# Mutating a minibinder against a Sphingomonas response regulator

The target is a response regulator from Sphingomonas.

Target sequence: MTMVPVRTNPQIALVDGDPAVRHARQLLLRAEGFNVRAYASAPSLLADPLARASACILAEVAMPEIGGVEVLRSLRRMGWAGGAILLADAPTELLAAEAKALGFVLLVPRDLPDRTLIEAIRLAMAEPAR

Starting binder: MSELERLAREIARRAVELLAEGKPEEAARYLARRAKDFPAGASVEPYVDDENGKASALITVRSGSSSLLVYWSSNNYLLVAERRAR

All structures and binding outcomes here are computational estimates, and none has been measured.

## Trial 1: L79F, A81V and R83W

What happens when L79F, A81V and R83W put larger, hydrophobic side chains along the binder's fourth strand?

Prediction: The modelled interface deteriorates sharply. In the starting binder, L79 lies against target L106 and V108, A81 meets target L106 and L123, and R83 touches target L123 while hydrogen-bonding to the backbone of A124. The variant cannot be placed reliably on the target. Crowding is plausible, but no single mutation can be blamed.

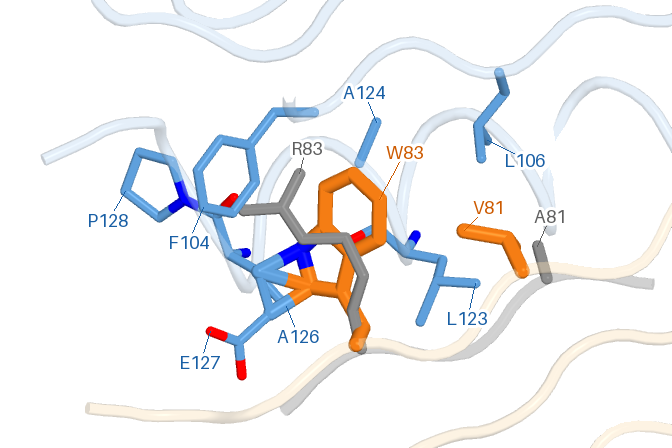
R83W and A81V near target F104, L106, L123 and A124, with old side chains gray, new ones orange and target residues blue. Only one of the repeated predictions is pictured each time, with dashes for its possible hydrogen bonds; only those that persist from model to model count as bonds in the text.

## Trial 2: L58N, Y71Q and L79I

How does the starting binder respond to L58N, Y71Q and L79I, on its second, third and fourth strands?

Prediction: Binding is predicted to be much weaker. Binder L58 originally rests on target R115, T116 and E119, and binder Y71 covers target L112, P113 and T116. No dependable arrangement emerges for the variant. Polar amides may replace that packing poorly, though the reshaped side chain at binder position 79 could also matter.

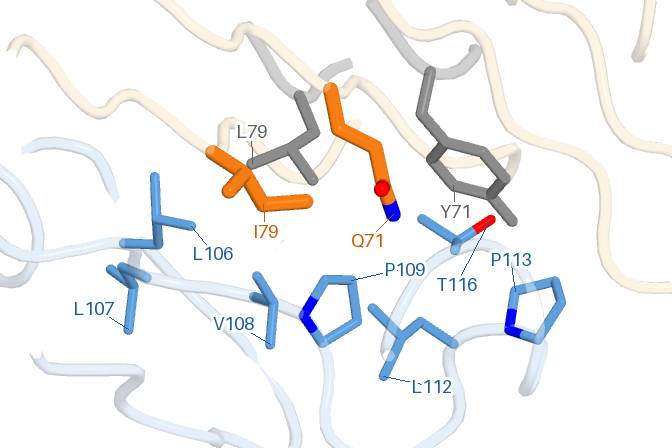
L79I and Y71Q beside target L106, V108, L112, P113 and T116.

## Trial 3: E51Y

What does E51Y do by exchanging a charge for an aromatic ring on the binder's first strand?

Prediction: The modelled interface is essentially unchanged. Neither glutamate nor tyrosine keeps a lasting contact with the target, which probably explains the indifference. The starting binder remains the best design so far.

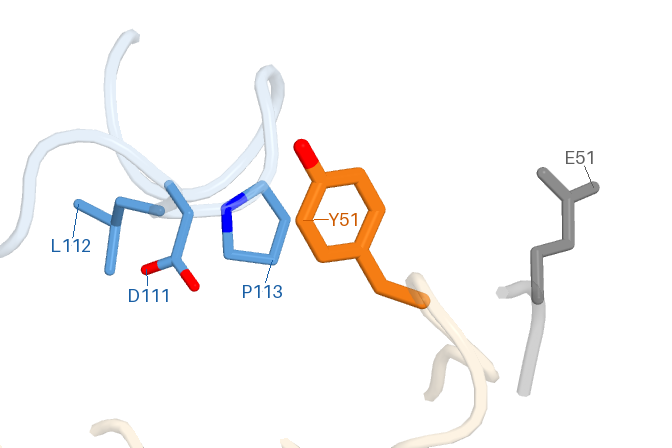
E51Y with target D111, L112 and P113.

## Trial 4: P24R, Y71F and A85L

How does the binder fare with P24R in its second helix, Y71F on its third strand and A85L in its terminal loop?

Prediction: The modelled interface improves, and all three mutations are carried forward. Binder F71 covers target L112, P113 and T116, as tyrosine does. Binder position 24 has no stable contact either way, while position 85 shifts from grazing target A126 to grazing E127. Removing a hydroxyl may suit the largely nonpolar patch under the ring, but the contacts do not reveal which mutation helps.

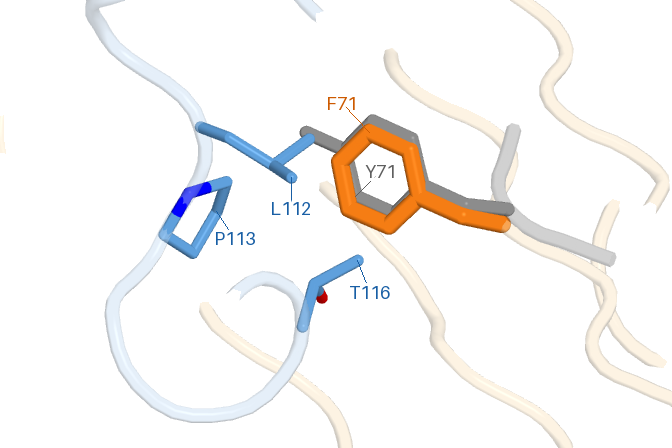
Y71F against target L112, P113 and T116.

## Trial 5: Y47E, K54R and L79F

What follows when the strands of the best design so far receive Y47E, K54R and L79F?

Prediction: Together they are predicted to destabilize the complex greatly. Binder E47 keeps tyrosine's contact with target R115 and adds a salt bridge, and binder R54 preserves lysine's bridge to target D111. Binder F79 reaches target T116 as well as V108.

Elsewhere, binder L69 and R83 gain target L123 and F104 respectively, while binder L58 and T60 lose target R115 and E119. The larger ring may disturb the sheet's fit, although its effect is not isolated. An extra salt bridge does not guarantee a better design.

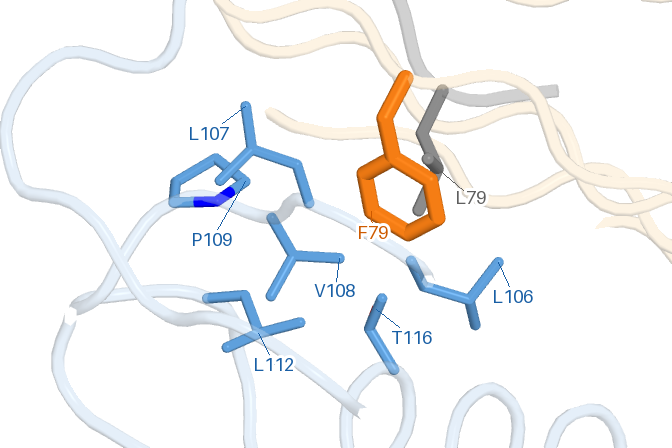
L79F among target L106, V108, L112 and T116.

## Trial 6: A81S

What is the effect of A81S, which adds a hydroxyl on the binder's fourth strand?

Prediction: Predicted binding is far weaker. The methyl group of binder A81 sits against target L106, whereas serine hydrogen-bonds to the backbone of target F104, with the binder docked differently. Burying a hydroxyl is costly without a partner, so the original site probably prefers a nonpolar group.

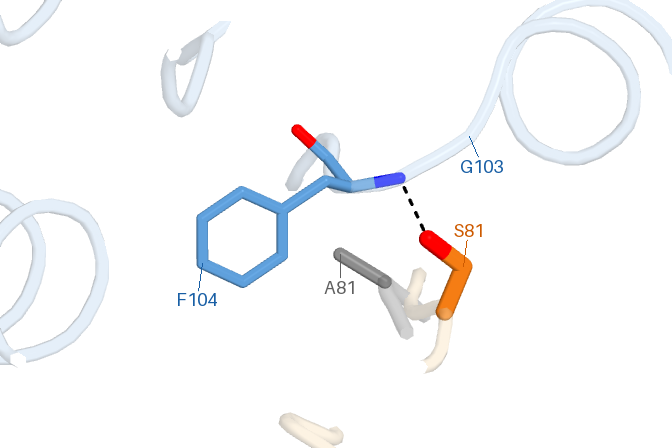
A81S near target G103 and F104, with the old binder overlaid on the new pose.

## Trial 7: D49V

How does D49V, a swap from acidic to hydrophobic on the binder's first strand, affect the complex?

Prediction: The modelled interface deteriorates severely. Aspartate only brushes target P113, while valine packs against it. That apparently useful contact does not explain the result.

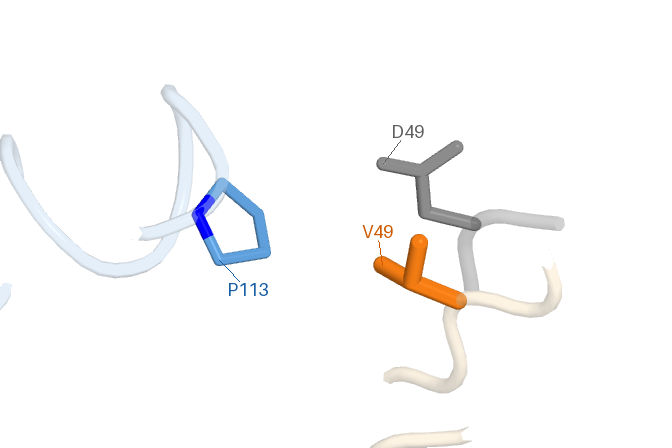
D49V next to target P113.

## Trial 8: L58V

What if L58V shortens a side chain on the binder's second strand?

Prediction: This mutation is predicted to destabilize the complex substantially. Leucine spans target R115, T116 and E119, but valine reaches only T116. Binder T60 and L69 also lose target E119 and A120 respectively, although binder R83 gains target F104. Leucine's length seems important here, since even charged target residues offer carbon atoms to pack against.

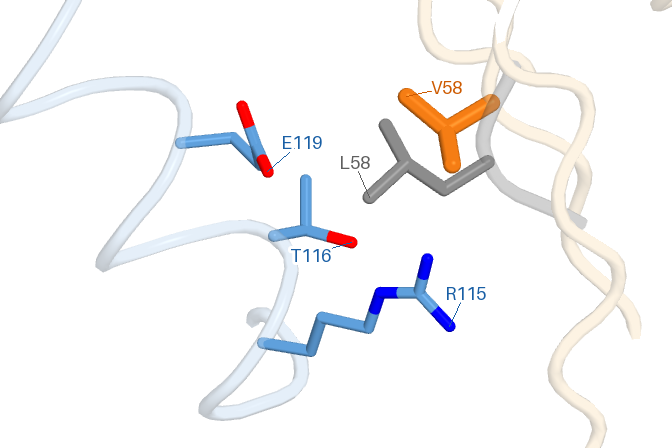
L58V facing target R115, T116 and E119.

## Trial 9: K54M, S67D and F71Y

Where do K54M, S67D and the reversion F71Y, on the second and third strands, leave the binder?

Prediction: Predicted binding becomes much weaker. Beforehand, binder K54 pairs with target D111, S67 skims target L123, and F71 covers target L112, P113 and T116. The variant moves to another surface: M54 meets target P19 and A20, and Y71 meets target A20, H23, A24 and L27, hydrogen-bonding to H23. Binder D67 has no consistent partner. Losing the salt bridge may encourage the move, but the mutations' effects cannot be separated.

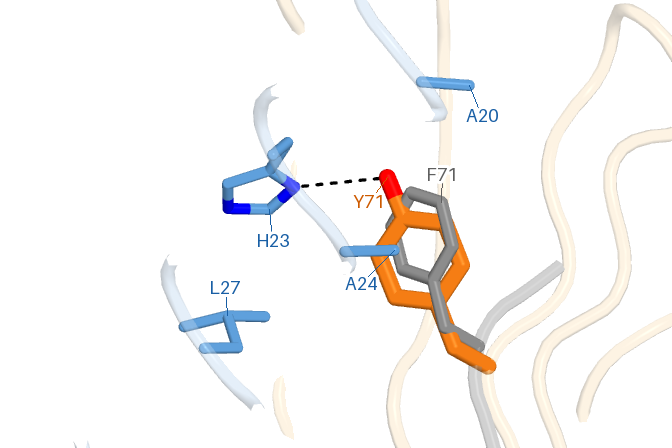
F71Y with target A20, H23, A24 and L27, the old binder superimposed on the new pose.

## Trial 10: R62Y, S67G and E82F

What comes of combining R62Y, S67G and E82F across the binder's second, third and fourth strands?

Prediction: The modelled interface deteriorates drastically. In the best design so far, R62 forms a salt bridge with target E119, while S67 and E82 lightly touch target L123. The variant's placement is too uncertain to assign contacts. Tyrosine cannot replace the charge pair, and glycine tends to loosen strands, so either could contribute.

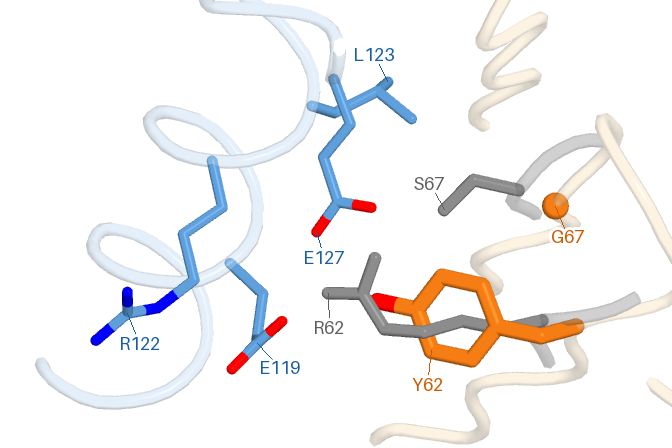
R62Y and S67G near target E119, R122, L123 and E127, with the variant overlaid on the earlier design's pose.

## Trial 11: R86E

Does it matter if R86E reverses the charge of the binder's last side chain?

Prediction: Predicted binding is weaker. Arginine makes marginal contact with target R130, and glutamate holds no contact at all. Opposite charges might seem an attractive pairing, but no salt bridge appears, and these sparse contacts leave the decline unexplained.

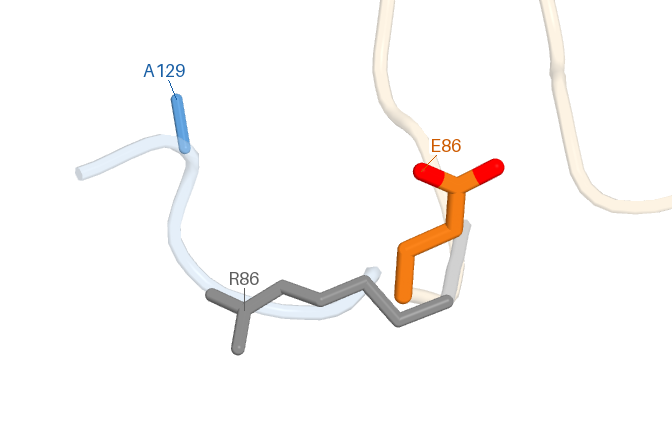
R86E near target A129.

## Trial 12: R62A, Y77F and R83K

How does the binder respond to R62A on its second strand, with Y77F and R83K on its fourth?

Prediction: The set is predicted to destabilize the complex considerably. Binder position 62 loses its salt bridge to target E119. Binder F77 keeps target P109 and adds P91, but lacks tyrosine's hydrogen bond to the backbone of target L107. Binder R83 packs against target L123 and A126 and bonds to the A124 backbone, whereas lysine merely grazes them.

Binder L79 gains target L107, but binder L58 and T60 lose target R115 and E119. The missing polar interactions plausibly share responsibility.

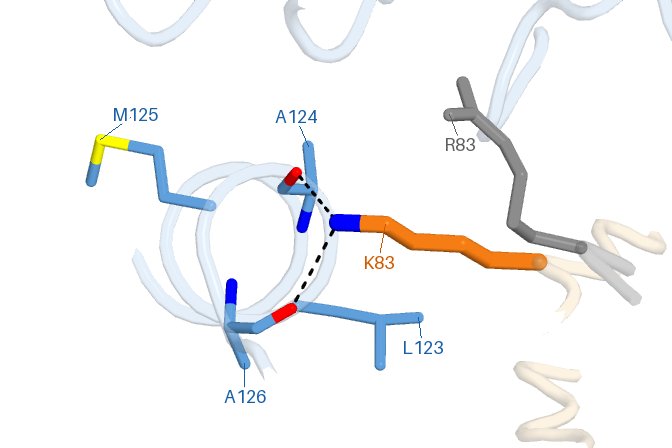
R83K beside target L123, A124, M125 and A126, with the old binder overlaid on the new pose.

## Trial 13: L58R

What does a long, positive side chain do when L58R places it on the binder's second strand?

Prediction: The modelled interface deteriorates. Of leucine's partners, target R115, T116 and E119, arginine retains only T116 and forms no salt bridge. Binder T60 loses target E119, while binder R83 gains target F104. Valine shows a similar pattern with a larger penalty, suggesting that this site favors leucine's particular shape.

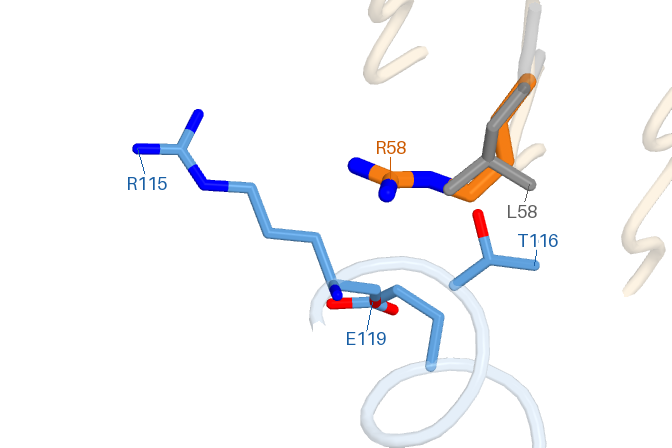
L58R facing target R115, T116 and E119.

## Trial 14: D49L

What happens when D49L puts leucine on the binder's first strand?

Prediction: Predicted binding is stronger, and D49L joins the best design so far. Where aspartate hardly reaches target P113, leucine lies against both P113 and R115. Binder E51, R83 and L85 also gain contacts with target P113, F104 and P128 respectively. Because valine fares so poorly here, hydrophobicity alone is not the explanation; leucine's longer reach to target R115 may be the difference.

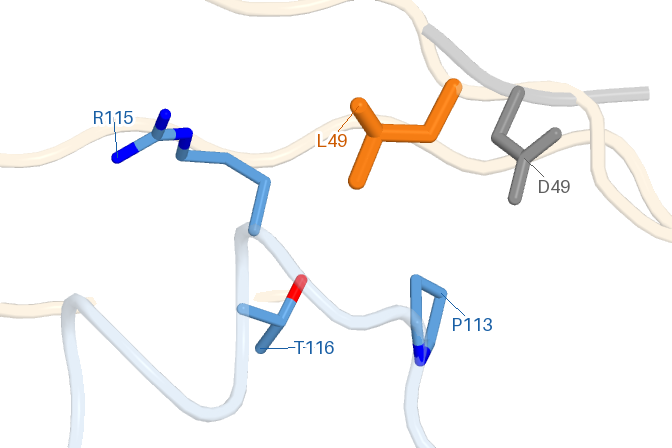
D49L with target P113, R115 and T116.

## Trial 15: Y47W, D50P and N52R

How do Y47W and D50P on the binder's first strand, with N52R in the following loop, change things?

Prediction: Much weaker binding is predicted. Binder W47 keeps tyrosine's contact with target R115 and adds E119, while binder positions 50 and 52 lack persistent contacts before and after. However, binder E51 loses target P113, and binder L85 loses target P128. Proline lacks a backbone amide hydrogen and may distort the strand, though it is not tested alone.

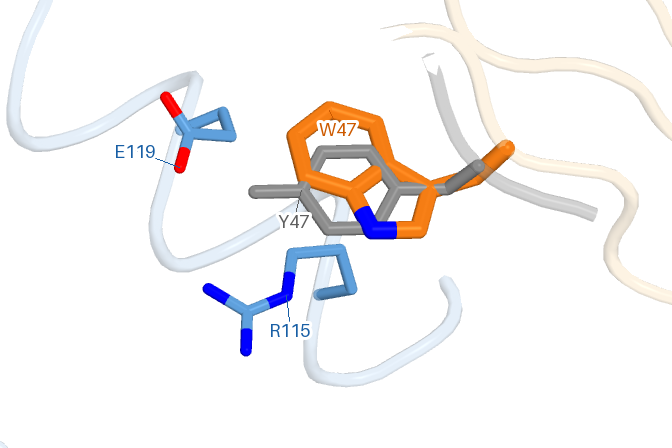
Y47W beside target R115 and E119.

## Trial 16: A32E

What does A32E do by adding a negative charge to the binder's second helix?

Prediction: Predicted binding stays about the same. Neither alanine nor glutamate engages the target consistently, so the charge probably has little to act on. The mutation is not kept.

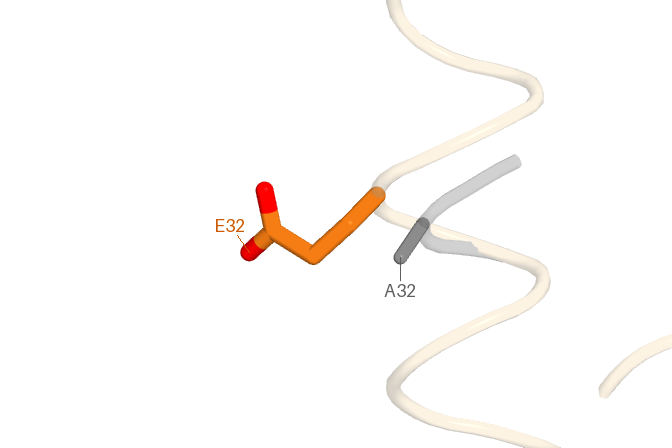
A32E, with no target residue close enough to be drawn.

## The resulting design

The best design overall comes from trial 14 and carries P24R, D49L, Y71F and A85L. Its predicted binding is far stronger than the starting binder's, and its interface is modelled with confidence.

Final binder: MSELERLAREIARRAVELLAEGKREEAARYLARRAKDFPAGASVEPYVLDENGKASALITVRSGSSSLLVFWSSNNYLLVAERRLR

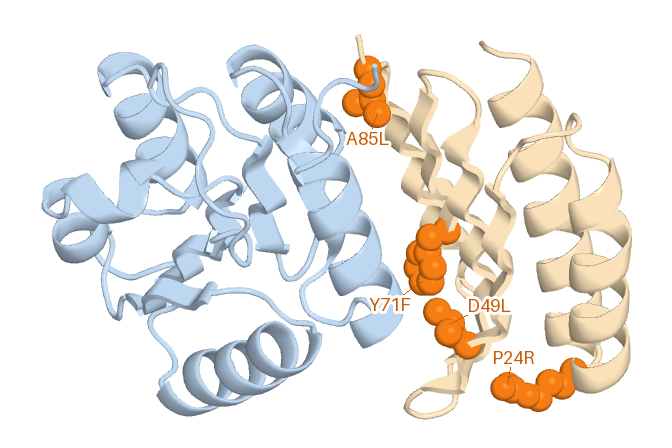
The whole final complex, with the target pale blue, the binder pale orange and side chains that differ from the start as orange spheres.

## What this target wants from a binder

The predictions favor a sheet with closely fitted, mostly nonpolar side chains. Against target L112 to A120, they favor leucine at binder positions 49 and 58 and a ring at 71, phenylalanine in the best design, supported by binder Y47, T60 and L69. Against target L106 to P109, the binder retains Y77, L79 and a small, nonpolar A81.

Around this core, binder K54 pairs with target D111, binder R83 bonds to the backbone of target A124, and binder L85 rests on target A126 to P128. Binder R62 is also retained, although its salt bridge is not a clear feature of the final model.

The clearest things to avoid in the binder are valine at 49 or 58, arginine at 58, serine at 81 and glutamate at 86, each of which weakens predicted binding alone. Combined mutations argue more tentatively against enlarging fourth-strand side chains, removing polar anchors, or putting glycine or proline in the strands.